Mutating a nanobody against an ArsR family regulator

The surface this nanobody covers combines helices bearing alanine, leucine and threonine with a loop that offers exposed backbone and acidic side chains. It belongs to a DNA-binding transcriptional regulator of the ArsR family from Actinomycetes.

Target sequence: MDTAPRTTPGDVDLDHAVDVLRLLADRTRLAVLALLDGTEMSVTTLAETLDRPTPAISQHLAKLRAGHLVVTRREGTTVFYTQANEHVAALVTNVLQHTEHTLYPVPPHHR

Starting nanobody: DVQLVESGGGLVQPGGSLRLSCAASGFTSSIRDMGWFRQAPGKEREFIGAIIVRYGFAYYAVSEKGRFTISRDNSKNTLYLQMNSLRPEDTAVYYCAASVEKVKDPRSGNYEYWGQGTLVTVSS

Computed backbone of the complex, before any changes:
Amino acid sequence: MDTAPRTTPGDVDLDHAVDVLRLLADRTRLAVLALLDGTEMSVTTLAETLDRPTPAISQHLAKLRAGHLVVTRREGTTVFYTQANEHVAALVTNVLQHTEHTLYPVPPHHR
Amino acid sequence: DVQLVESGGGLVQPGGSLRLSCAASGFTSSIRDMGWFRQAPGKEREFIGAIIVRYGFAYYAVSEKGRFTISRDNSKNTLYLQMNSLRPEDTAVYYCAASVEKVKDPRSGNYEYWGQGTLVTVSS
């Protein structure tokens, strides 16, 4: 009978981790998360800032929200997005800092 | 407090290039966002682009895409705007802006600190 997730928590964790990584494997979604670091923004502000159509940004935000990488709060008719938690913030920071080290042997914030 | 001083403006021919500098002093280690704006005579102040200091992540207004590059030096005290393929409509006073608080709407110009500006004139 079904014994799958009970036997290997690491196997379940790896599938979930891969799903999260797939969500991050998009330059627009990474840019959205970077802009949300330490702040909140509406879909309109994100779209304007990134110079992308609002429907395109909405689709990315929907994927991020379904994957629990962002959360929302409503104020009147406006929805504001933030990174979901400190773990998401740390993940995004580490990815972007690693890329900085790869592109710049001496990172700009250290030069 | 943070003080910002722009430099590098001047007269340049159409098609030319110019590099603007923004020297930051004072409480610079706490700066989280920096940006470039410009204002042509009789026009509203216009967003050019900004950088998230922590990541070195730059982003730009659509009208400037591909022509302008924002960067910071190794000391992290000087912001640059490299402008290429300049046109007469790029003539404006260029302003550097910075904020210690994360800016909620980067395009709105709601930054805490501003330089006095440097004039760029693009003319034959």

Numbering runs sequentially along each chain and follows no antibody scheme. All structures and effects on binding here are computed predictions, with no laboratory measurement behind them. Each candidate mutates the reference, meaning the best binder so far, and is compared with it.

Problem: Is R107Y, in CDR3, harmful or helpful to the complex?

Solution: Very harmful, by prediction. Arg107 lies against target Glu48 and Thr49 and hydrogen-bonds to the Glu48 backbone. With tyrosine, no reliable placement emerges, suggesting that the starting binder depends on those contacts.

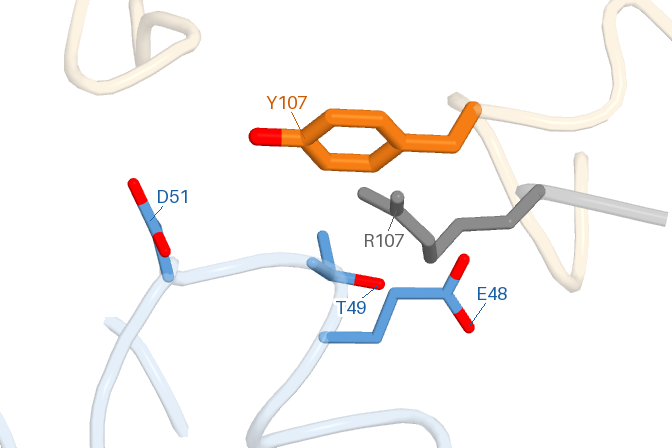
R107Y, with the old side chain gray, the new one orange, and target Glu48, Thr49 and Asp51 blue. In every panel, a dashed line is a polar contact in that particular model; a bond that most other predictions lack is treated as absent in the text.

Problem: How would you characterise the effect of K102T in CDR3?

Solution: Unfavourable: predicted binding suffers. Lys102 spans target Gly38 and Thr39, whereas threonine reaches only Thr39 and the binder shifts. Length probably matters along this loop.

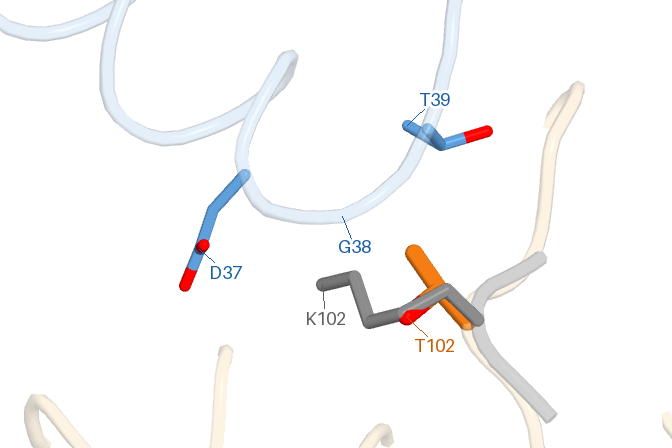
K102T beside target Asp37, Gly38 and Thr39.

Problem: What is your call on D105S in CDR3: keep, cut or indifferent?

Solution: Cut; modelled binding worsens sharply. Asp105 rests on target Thr45, and the serine version cannot be placed with confidence. That one contact hardly explains so large a loss.

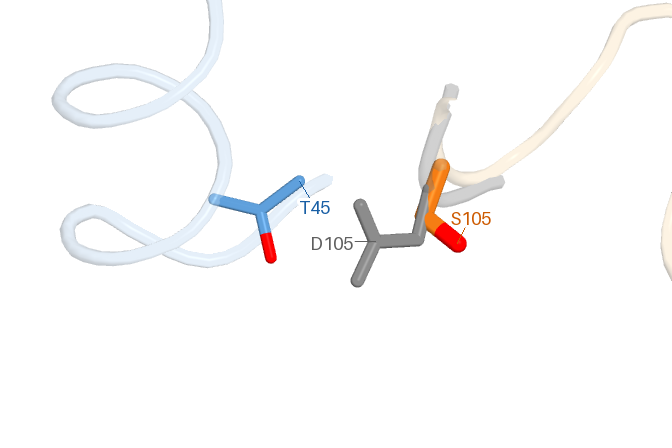
D105S beside target Thr45.

Problem: Would I52M, in CDR2, compromise the binder's hold?

Solution: Yes, the predicted hold loosens. Both side chains meet target Ala34 and Leu35, but the pose moves. Branched isoleucine may fit this nonpolar patch better than flexible methionine.

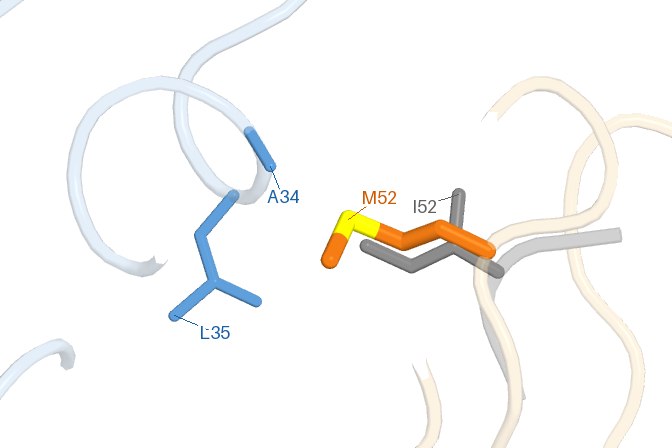
I52M beside target Ala34 and Leu35.

Problem: If the binder carried I52D, would binding get stronger?

Solution: No, it is expected to weaken. Aspartate loses target Leu35 and only grazes Ala34, plausibly because charge suits that patch poorly. The binder shifts, and its new contacts, including a salt bridge from Arg32 to target Asp37, do not compensate.

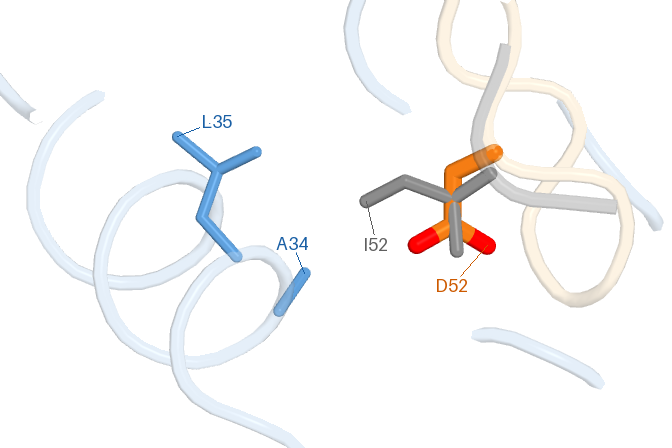
I52D beside target Ala34 and Leu35.

Problem: Is Y55S, in CDR2, harmful or helpful?

Solution: Helpful, by prediction, and this becomes the reference. Tyr55 touches target Ala34 and Leu96 and hydrogen-bonds to Asp37 and Thr93; serine merely rests against Thr93 and Leu96. The smaller residue may let the binder settle, since its Phe57 gains target Leu35 and its Lys102 bonds to the backbone of target Asp37.

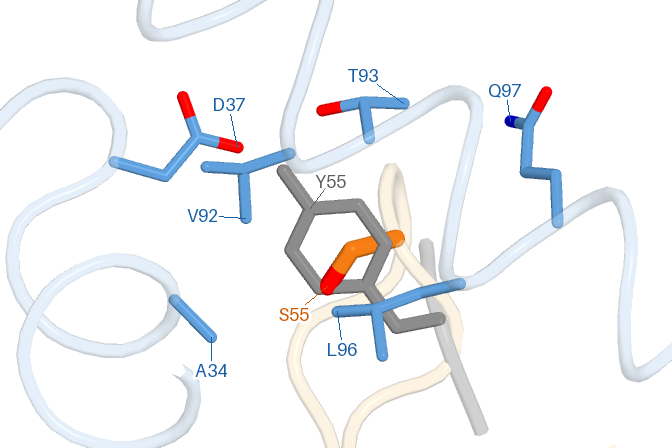
Y55S among target Ala34, Asp37, Thr93 and Leu96.

Problem: How would you characterise F57R and Y59V in CDR2, together with D105I?

Solution: Strongly unfavourable for computed binding. Phe57 covers target Ala31, Ala34, Leu35 and Leu96, but arginine goes to Thr45 and Glu48 in a different pose. Binder position 59 moves from target Leu35 and Thr49 to Thr39 and Met41, and position 105 brushes Leu35 instead of Thr45. Losing the phenylalanine is a plausible cause, though no mutation is isolated.

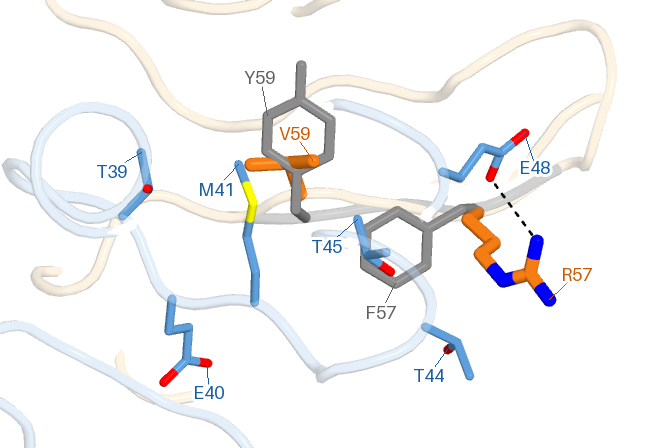
F57R and Y59V near target Thr39, Met41, Thr45 and Glu48, with the old binder laid onto the new pose.

Problem: Keep, cut or indifferent for R32K in CDR1 with V100T and R107E in CDR3?

Solution: Cut; predicted binding worsens. Binder positions 32 and 100 make no lasting contact before or after. Glu107 loses arginine's hydrogen bond and only skims target Glu48 and Thr49. Repulsion between the glutamates may contribute, as may the other mutations.

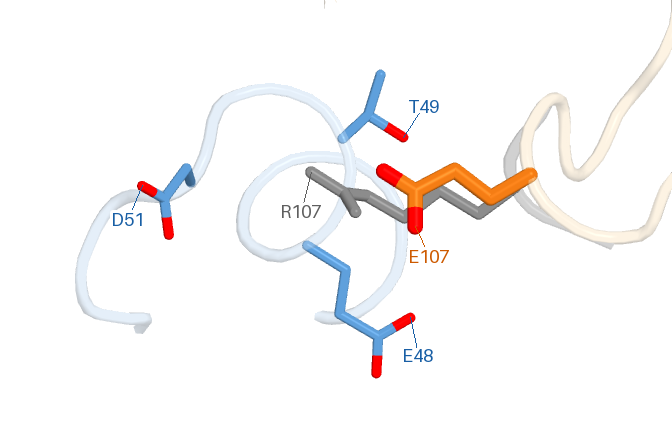
R107E beside target Glu48, Thr49 and Asp51.

Problem: Would Y59V alone compromise the hold?

Solution: Unlikely; the modelled hold tightens, and Y59V joins Y55S in the reference. Valine gives up target Leu35 but retains Thr49. Meanwhile binder Arg107 gains a salt bridge to target Glu48 and a hydrogen bond to Thr49, so the benefit may be indirect.

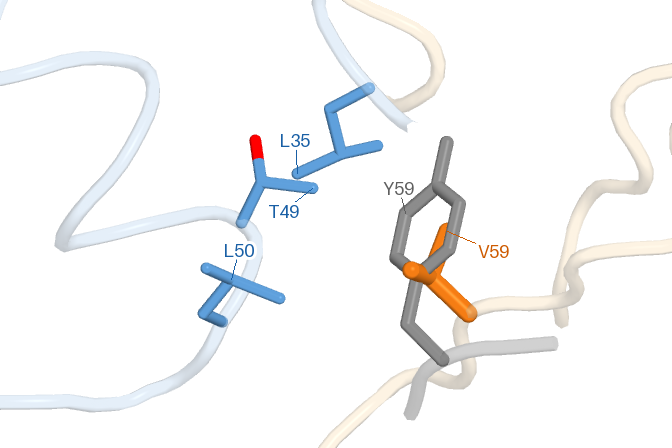
Y59V beside target Leu35, Thr49 and Leu50.

Problem: If this reference carried R107Y, would binding get stronger?

Solution: No, it is predicted to weaken greatly. Tyrosine hydrogen-bonds to target Glu48 and touches Thr49, but the salt bridge disappears, which probably matters in this setting. The binder shifts, and its Asp105 leaves target Thr45.

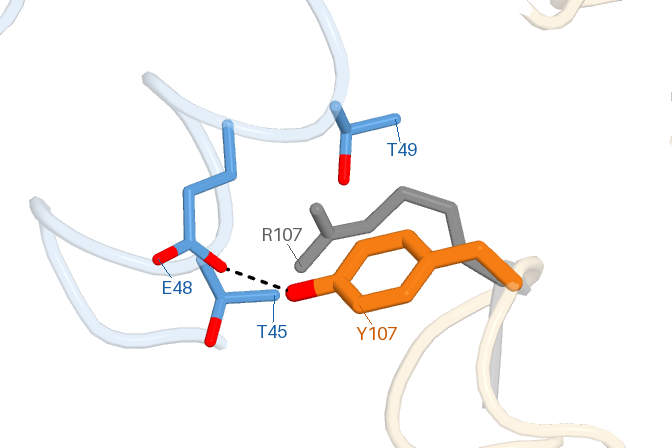
R107Y beside target Thr45, Glu48 and Thr49.

Problem: Are S55Y, F57L and V59Y together harmful or helpful?

Solution: Very harmful to the modelled complex. Both tyrosines recover their earlier contacts, but Leu57 scarcely reaches target Ala34, where phenylalanine covers Ala31, Ala34 and Leu35. Hydrogen bonds to target Gln97 and the Asp37 backbone also go. Bulk at 55 and poorer coverage at 57 may both contribute.

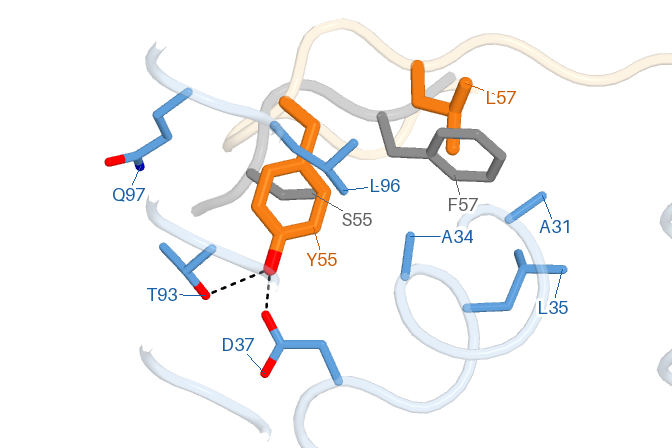
S55Y and F57L among target Ala31, Ala34, Leu35, Asp37 and Thr93.

Problem: How would you characterise D33N in CDR1?

Solution: Neutral: predicted binding is about the same, and the reference stands. Asp33 has no stable contact, while asparagine hydrogen-bonds to the backbone of target Gly38. Bonds to target Gln97 and Asp37 are lost elsewhere, perhaps cancelling the gain.

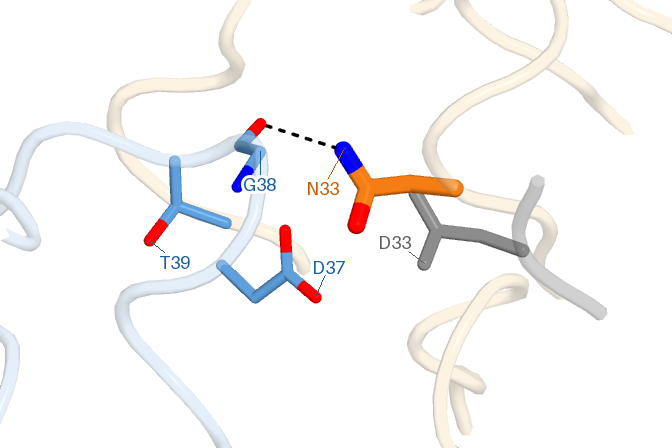
D33N beside target Asp37, Gly38 and Thr39.

Problem: What is your call on D33N, V59Y and R107Y together?

Solution: Keep; computed binding improves, making this the reference. Asn33 bonds to the backbone of target Gly38, and Tyr59 extends beyond target Thr49 to Leu35 and Met41. Tyr107 gives up the bridge to target Glu48, rests on Thr45 and retains a hydrogen bond to Thr49. In the shifted pose, binder Arg54 gains a salt bridge to target Glu86. None of these mutations improves the previous reference alone, so they appear to work cooperatively.

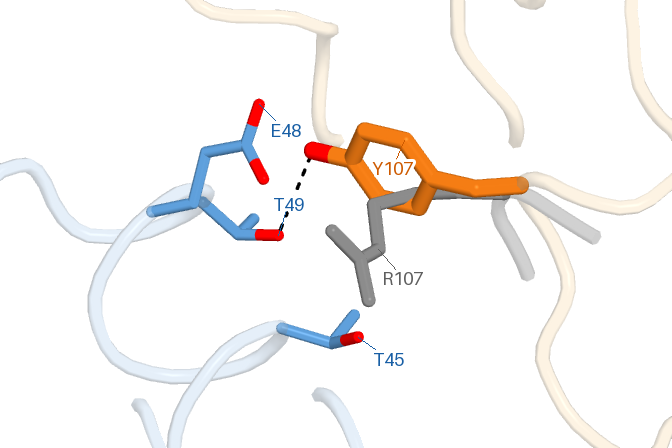
R107Y near target Thr45, Glu48 and Thr49, with the old binder laid onto the new pose.

Problem: Would N33D, S55Y and Y107W compromise the hold?

Solution: Yes, severely, according to the prediction. In the reference these positions engage target Gly38, Thr93, Thr45 and Thr49; the candidate finds no dependable pose. It amounts to the starting binder with tryptophan at 107, and it fares much as tyrosine does in that background.

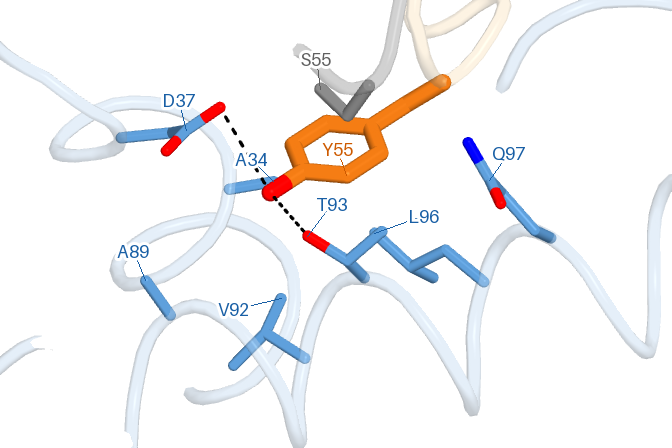
S55Y among target Ala34, Asp37, Thr93 and Leu96.

Problem: With Y59N, K102G and Y107Q, would binding get stronger?

Solution: No, it is expected to be much weaker. Asn59 retains only target Thr49, Gly102 loses the target loop from Gly38 to Glu40, and Gln107 loses the hydrogen bond to target Thr49. Three contact points thin out together, so the blame cannot be divided.

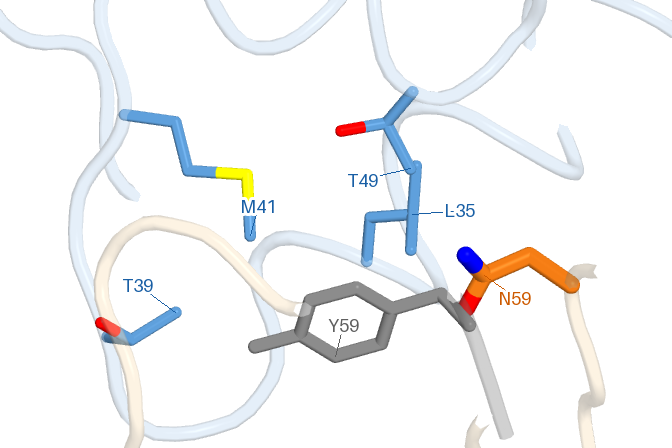
Y59N beside target Leu35, Thr39, Met41 and Thr49.

Problem: Is I52W harmful or helpful?

Solution: Very harmful, by prediction. Ile52 now sits against target Asp37, and tryptophan leaves the binder without a convincing placement. Its double ring is probably too large for the space.

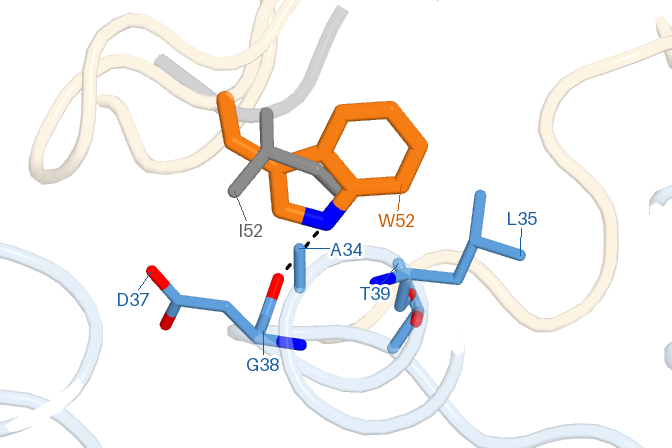
I52W among target Ala34, Leu35, Asp37 and Gly38.

Problem: How would you characterise Y107W alone?

Solution: Neutral: modelled binding hardly changes, and the reference stays. Like tyrosine, tryptophan lies on target Thr45 and hydrogen-bonds to Thr49, which may be why it is tolerated. Its extra packing against Glu48 and Thr49 brings no clear benefit.

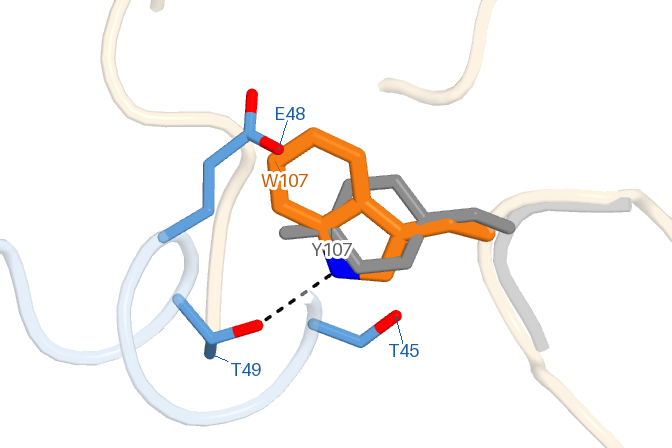
Y107W beside target Thr45, Glu48 and Thr49.

Problem: Keep, cut or indifferent for Y107K?

Solution: Indifferent; predicted binding is flat, so tyrosine remains. Lysine preserves contact with target Thr45 and trades the Thr49 hydrogen bond for a salt bridge to Glu48, apparently an even exchange.

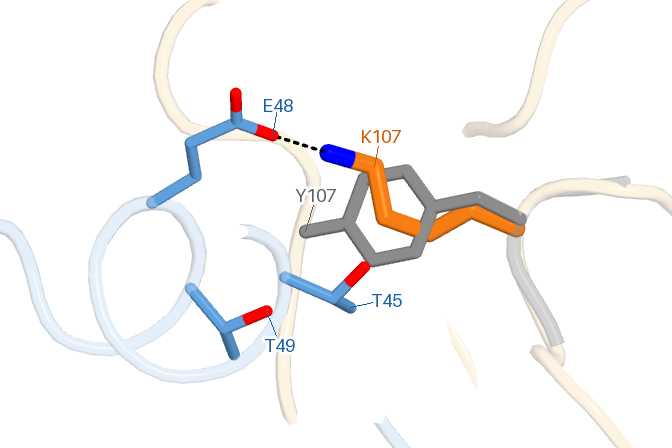
Y107K beside target Thr45, Glu48 and Thr49.

The best design overall carries D33N, Y55S and R107Y, with position 59 back at tyrosine. Its interface is confidently modelled, and it is predicted to bind far better than the start.

Final sequence: DVQLVESGGGLVQPGGSLRLSCAASGFTSSIRNMGWFRQAPGKEREFIGAIIVRSGFAYYAVSEKGRFTISRDNSKNTLYLQMNSLRPEDTAVYYCAASVEKVKDPYSGNYEYWGQGTLVTVSS

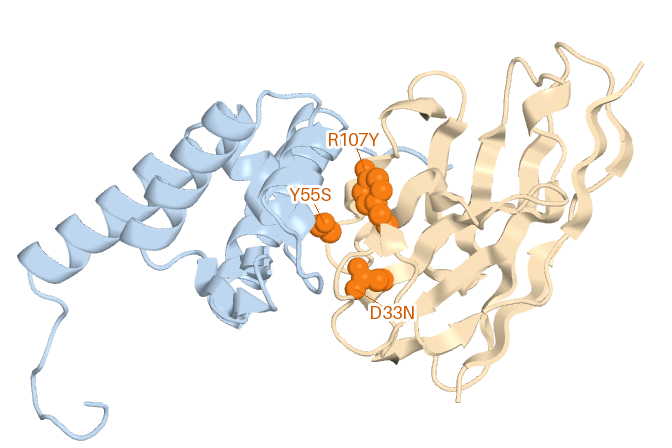
The final complex, with the target pale blue, the binder pale orange, and the D33N, Y55S and R107Y side chains as orange spheres.

What, then, does this target want? In CDR2, the predictions favour Phe57 over target Ala34 and Leu35, a compact Ile52, and a small Ser55 against target Thr93. Binder Arg54 pairs with target Asp37 and Glu86, though no candidate varies it. Tyr59, covering target Leu35, Met41 and Thr49, is favoured alongside Asn33 and Tyr107, whereas valine does better alongside Asp33 and Arg107.

Along the target loop from Gly38 to Met41, the favoured binder offers a hydrogen bond from Asn33, a long Lys102, packing from Pro106, and backbone bonds from Val103 and Asp105. With that arrangement in place, position 107 accepts tyrosine, tryptophan or lysine, each reaching target Thr45 and making a polar contact nearby.

The predictions argue against methionine, aspartate or tryptophan at binder position 52, a shorter residue at 102 and serine at 105. They also disfavour the combinations that replace Phe57, restore Tyr55 or put glutamate at 107. Above all, they favour judging each mutation in context, since one that costs binding alone can belong to a better combination.